How does a binder grip a surface that is greasy and charged at once? This site on protein archease from Thermodesulfobacteriota poses that problem. A helix presents phenylalanines among acidic side chains, with lysines and hydrophobic loop residues close by. Covering the rings is generally favorable, but covering a charge without giving it a partner is costly.

The target sequence: MKRYEFIKHTADIGIKVYGKDKKSLFLNAAYAFFALITDLKTVTPKKEIKLEVKGQDLEDLFFNWLDELLFLFDTKGFVGCEITIEKLEQKKILAKIKGENFNPQKHPLNACIKAVTYHNFKVNHIDDRFQAQVIFDI

The starting nanobody: QVQLVESGGGLVQAGGSLRLSCAASGSVSSIQTTGWYRQAPGKERELVAAITSRGGRKYYADSVKGRFTISRDNAKNTVYLQMNSLKPEDTAVYYCAASVIPGIVGYWGQGTQVTVSS

All structures and effects here come from a structure prediction model, and real binding may differ. Numbering is sequential along each chain and follows no antibody scheme.

At the start, the binder's CDR2 lies across target Phe71 and Thr75, while CDR3 reaches target Phe73 and a neighboring loop. Each variant is built from, and compared with, the baseline, meaning the best design so far.

Binder Pro102 rests on target Phe73 and Asp74, and binder Ile104 on target Phe102 and Pro104. What happens to affinity when p.Pro102His and p.Ile104Asp are introduced? Predicted affinity falls, and the binder cannot be placed reliably. Polar groups probably suit these largely nonpolar contacts poorly, though the two effects cannot be separated.

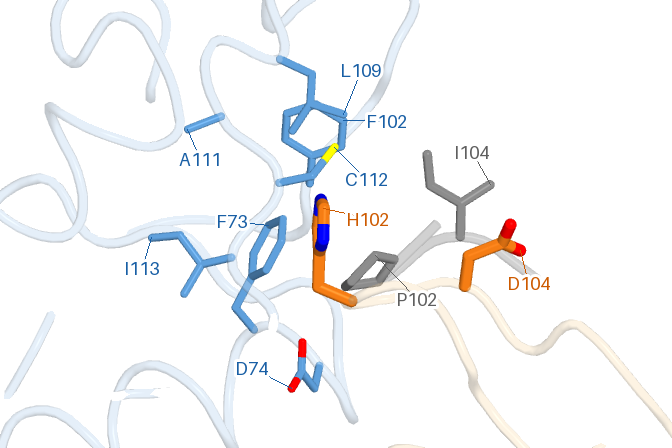
Replacements p.Pro102His and p.Ile104Asp, with old side chains gray, new ones orange, and target residues including Phe73, Asp74 and Phe102 blue. Here and below, any dashes link polar atoms that lie close in one sampled model; only those that persist from model to model count as bonds in the text.

Binder Arg54 forms a salt bridge with target Asp137 while lying against the like-charged target Lys114. Does the nanobody bind better with p.Arg54Ser, plus p.Ile104Thr at the contact with target Phe102 and Pro104? No, it is predicted to bind worse. No dependable arrangement emerges. Losing the salt bridge, making a hydrophobic contact more polar, or both could be responsible.

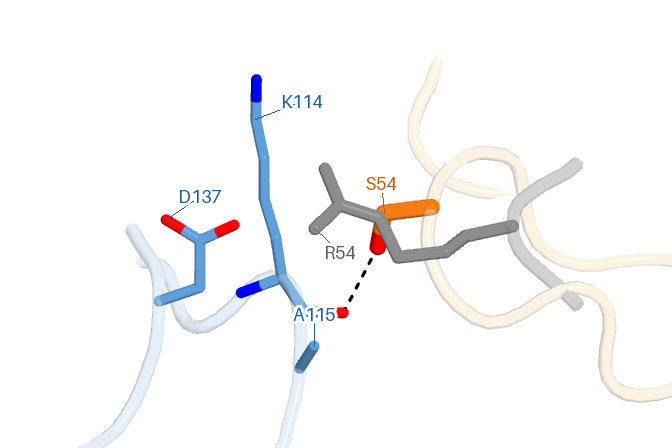
Replacement p.Arg54Ser beside target Lys114, Ala115 and Asp137.

Binder Arg57 pairs with target Asp67 and Glu68 and leans on Phe71, while binder Tyr59 covers target Phe71, Thr75 and Lys76. How do p.Arg57Glu and p.Tyr59His look for binding? Poor: modelled binding deteriorates, and the new contacts are uncertain. Glutamate would face two acids and histidine offers a smaller ring, so either may hurt.

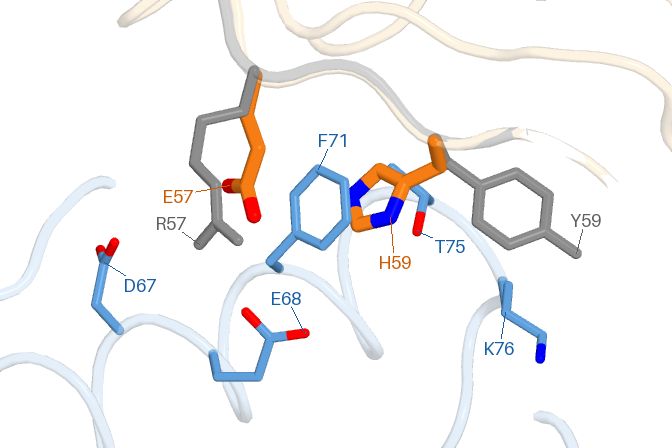
Replacements p.Arg57Glu and p.Tyr59His, overlaid on the earlier pose, with target Asp67, Glu68, Phe71, Thr75 and Lys76.

How would you describe the impact of p.Ile104Phe alone, where the binder's isoleucine meets target Phe102 and Pro104? Negative, according to the prediction, which leaves the binder's position in doubt. Phenylalanine is still hydrophobic, so the trouble may be its bulk or flat shape.

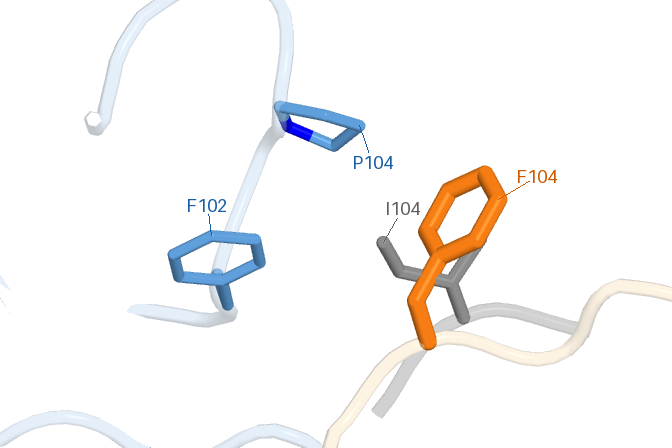
Replacement p.Ile104Phe beside target Phe102 and Pro104.

What happens to affinity when p.Pro102Leu replaces the binder proline lying on target Phe73 and Asp74? Computed affinity falls, with no trustworthy geometry to inspect. Proline is compact and restricts the backbone, and a larger, more flexible leucine may fail to hold CDR3 in shape.

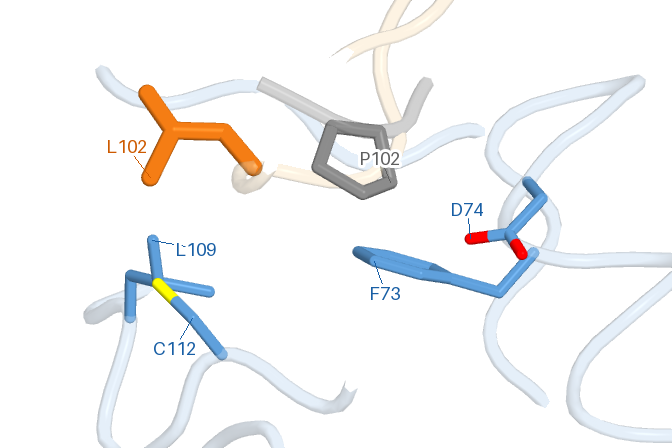
Replacement p.Pro102Leu among target Phe73, Asp74, Leu109 and Cys112.

Binder Lys58 only grazes target Phe71. Does the nanobody bind better with p.Lys58Gly? Yes, it is predicted to, and this variant becomes the baseline.

Glycine makes equally little contact, but other interactions shift. Binder Leu47 now meets target Lys76, and binder Tyr59 hydrogen bonds to that lysine. Binder Arg54 no longer has its charge close to target Lys114, while binder Arg57 and Gly103 lose hydrogen bonds to the target backbone. Glycine's conformational freedom may let the interface settle differently.

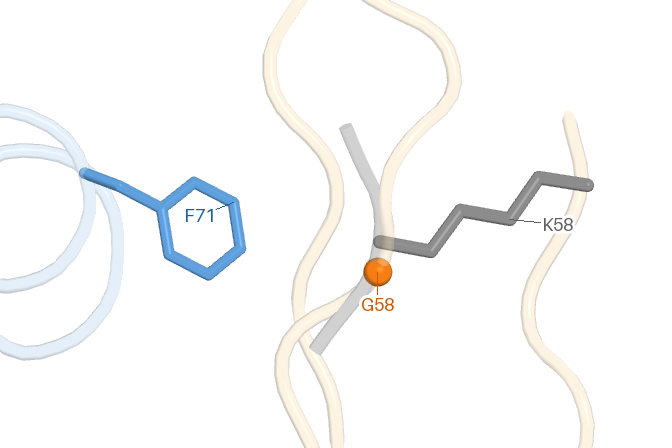
Replacement p.Lys58Gly near target Phe71.

In this baseline, binder Arg57 still bridges to target Asp67 and Glu68 and lies against Phe71. How does p.Arg57Asn look for binding? Very poor: predicted binding deteriorates sharply, and no clear docking remains. Short, neutral asparagine probably lacks both the reach and the charge to engage those acids.

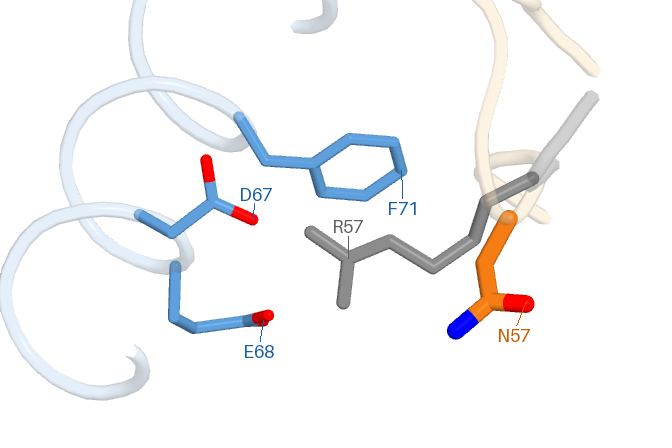
Replacement p.Arg57Asn with target Asp67, Glu68 and Phe71.

How would you describe the impact of p.Arg57Met, at that same contact with two acids and a ring? Strongly negative in the model, which cannot settle on a placement. Methionine can mimic arginine's long nonpolar stem but has no charged tip, suggesting that packing alone is insufficient here.

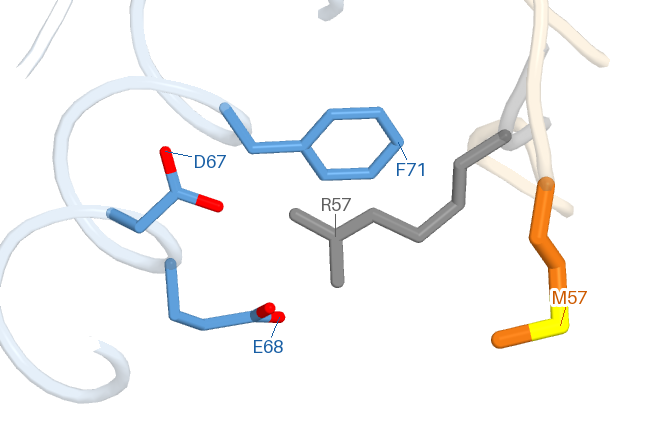
Replacement p.Arg57Met, overlaid on the earlier pose, with target Asp67, Glu68 and Phe71.

Binder Gly55 has no consistent target contact, while binder Tyr59 covers target Phe71, Thr75 and Lys76 and hydrogen bonds to the lysine. What happens to affinity when p.Gly55Arg and p.Tyr59Trp are introduced? Predicted affinity rises, and both join Gly58 in the baseline.

The new Arg55 forms a salt bridge with target Asp67, hydrogen bonds to its backbone and rests on Phe71. Binder Trp59 keeps tyrosine's three packing partners but loses the hydrogen bond. Added charge pairing and a broader ring are both plausible benefits, and neither can take sole credit.

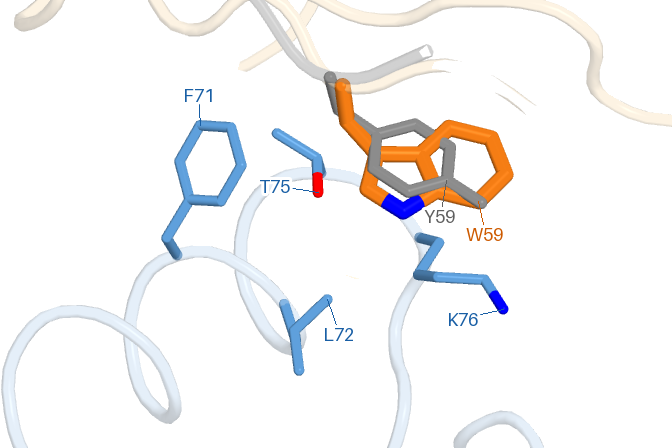
Replacement p.Tyr59Trp with target Phe71, Leu72, Thr75 and Lys76.

Binder Arg57 now has one salt bridge, to target Glu68, and still touches target Phe71. Does the nanobody bind better with p.Arg57Trp? No, it is expected to bind far worse, and the complex is poorly defined. Tryptophan could in principle pack against a phenylalanine, but it is bulky and cannot replace the ion pair.

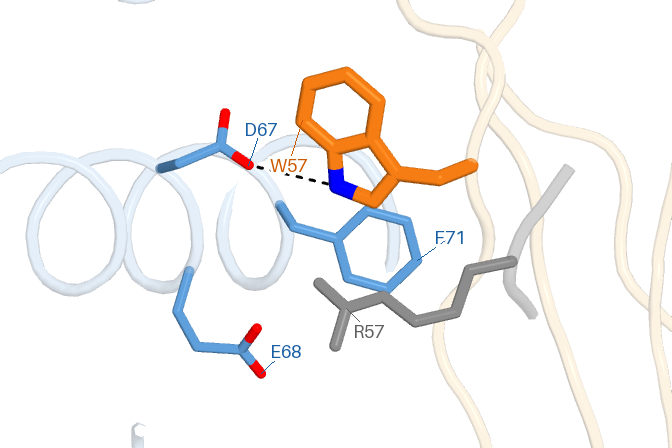
Replacement p.Arg57Trp with target Asp67, Glu68 and Phe71.

Binder Arg54 currently lies along target Lys114 and hydrogen bonds to its backbone. How does p.Arg54Ile look for binding? Poor, as computed binding weakens.

Isoleucine scarcely reaches the lysine. Binder Arg57 regains its salt bridge with target Asp67, but binder Thr33 and Arg55 lose their packing on target Thr75 and Phe71, respectively. Arginine's length and hydrogen bonding may help seat this edge of the interface despite the nearby positive charge.

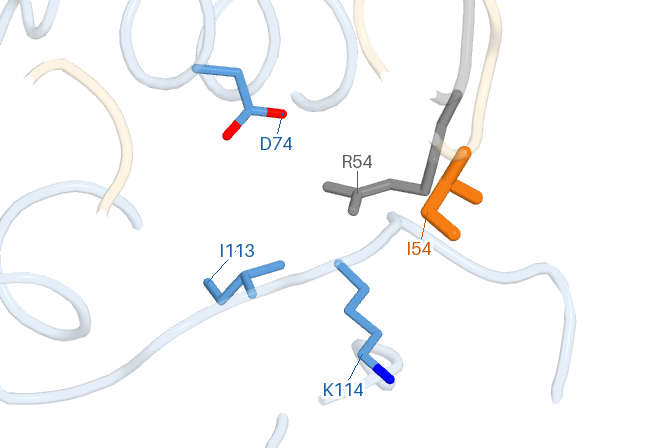
Replacement p.Arg54Ile near target Asp74, Ile113 and Lys114.

Binder Ile101 just brushes target Leu109, while binder Arg57 engages target Glu68 and Phe71. How would you describe the impact of p.Arg57Tyr with p.Ile101Tyr? The predicted impact is strongly negative, with no reliable contacts to read. Losing the arginine could suffice, given the earlier variants, so the effect of tyrosine at binder position 101 is unknown.

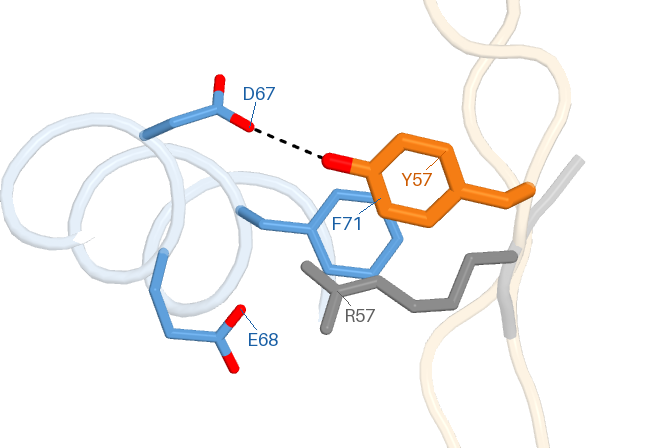
Replacement p.Arg57Tyr with target Asp67, Glu68 and Phe71.

Binder Ile104 still sits against target Phe102 and Pro104. What happens to affinity with p.Ile104Val? Modelled affinity rises, and valine is carried into the baseline. It touches the same two residues, so the contacts do not explain the gain. Together with the phenylalanine result, this suggests a preference for a small hydrophobic side chain.

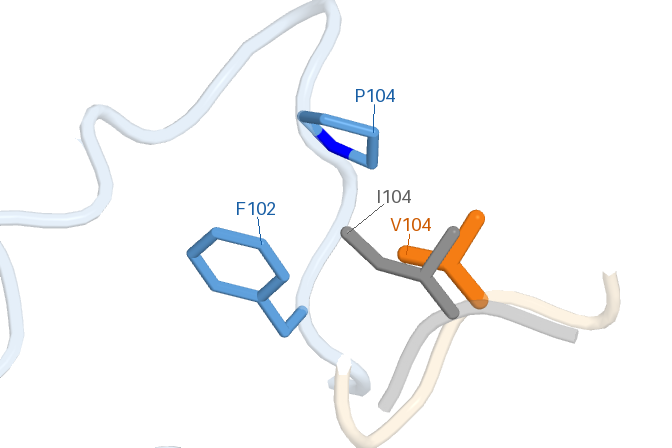
Replacement p.Ile104Val beside target Phe102 and Pro104.

Binder Trp59 spans target Phe71, Thr75 and Lys76. Does the nanobody bind better with p.Trp59Phe? No, predicted binding is far worse. Phenylalanine reaches the same partners, but binder Thr33 loses its packing against target Thr75, as does binder Thr52 against target Asp74. The larger indole may support a fit on which those contacts depend.

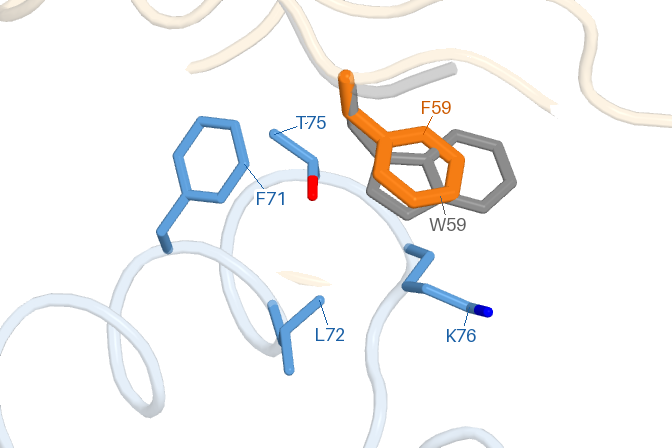
Replacement p.Trp59Phe with target Phe71, Leu72, Thr75 and Lys76.

Binder Gly58 has only a glancing contact with target Phe71. How does p.Gly58Ala look for binding? Very poor, with a large predicted loss.

Alanine's contact is just as marginal. Binder Arg55 comes off target Phe71, while binder Arg57 gains a salt bridge with target Asp67. These shifts hardly explain so large an effect. Since both lysine and alanine trail glycine, the backbone may need a shape that a side chain hinders.

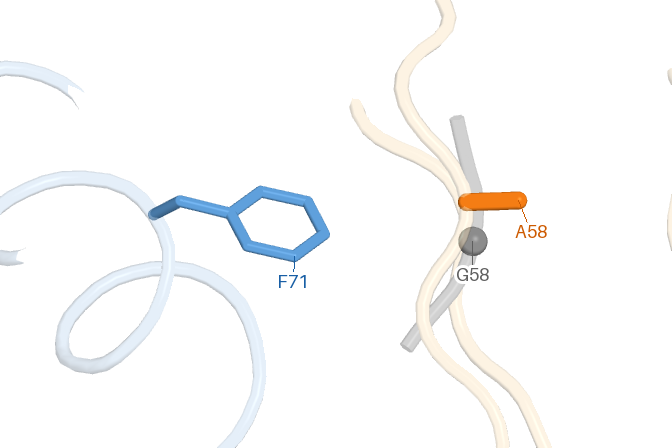
Replacement p.Gly58Ala near target Phe71.

Binder Pro102 remains against target Phe73 and Asp74. How would you describe the impact of p.Pro102Thr? Negative, the model suggests. Threonine retains both contacts, so they offer no explanation. As with leucine, the cost may lie in giving up proline's backbone restraint.

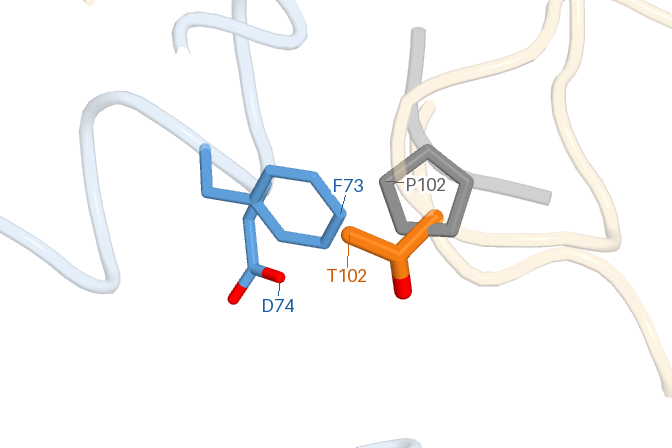
Replacement p.Pro102Thr beside target Phe73 and Asp74.

Binder Thr52 nestles against target Asp74 and Thr75. What happens to affinity when p.Thr52Ser is introduced? Predicted affinity rises, and serine enters the baseline.

Serine itself hardly touches either residue. However, binder Arg55 gains a salt bridge with target Asp74, and binder Ile101 now rests on target Phe102. Removing a methyl group may leave room for these contacts to form.

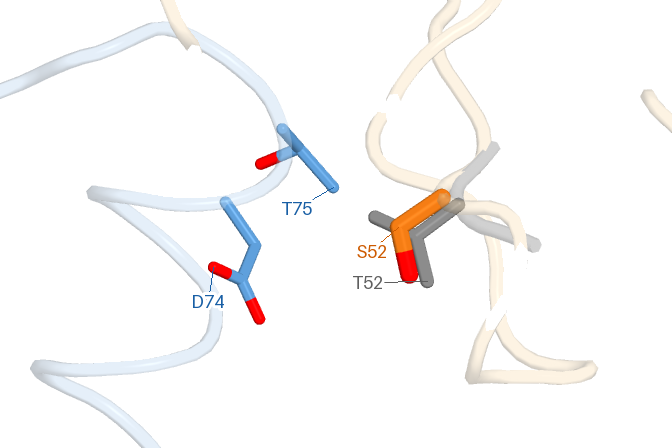
Replacement p.Thr52Ser beside target Asp74 and Thr75.

The best design overall carries p.Thr52Ser, p.Gly55Arg, p.Lys58Gly, p.Tyr59Trp and p.Ile104Val. It is predicted to bind far better than the starting nanobody, and its interface is modelled with confidence.

Its sequence: QVQLVESGGGLVQAGGSLRLSCAASGSVSSIQTTGWYRQAPGKERELVAAISSRRGRGWYADSVKGRFTISRDNAKNTVYLQMNSLKPEDTAVYYCAASVIPGVVGYWGQGTQVTVSS

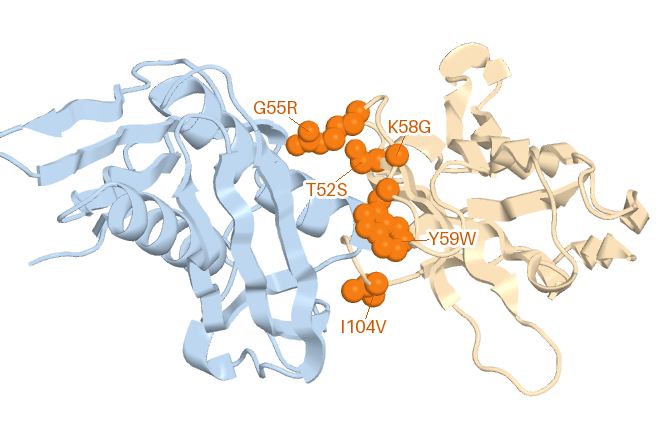
The whole final complex, with the target pale blue, the binder pale orange, and side chains that differ from the start as orange spheres.

The predictions favor a binder that meets this helix's acids and rings together, which arginine can do with its charged tip and nonpolar stem. In the best design, binder Arg57 pairs with target Glu68, binder Arg55 pairs with target Asp67 and Asp74, and both lie on target Phe71. Binder Arg54 also pairs with target Asp74 and rests against Lys114. Binder position 59 favors tryptophan's broad ring over target Phe71, Thr75 and Lys76. Binder Thr33, Leu47 and Ala50 add supporting contacts, though no variant tests them.

Around this core, the predictions favor compact binder residues: serine at 52, glycine at 58, proline at 102 against target Phe73, and valine at 104 against target Pro104. They argue most strongly against replacing binder Arg57, shrinking Trp59 to phenylalanine or adding even a methyl group at 58. They also discourage giving up the binder's Arg54 or Pro102, or placing a bulky ring at its position 104.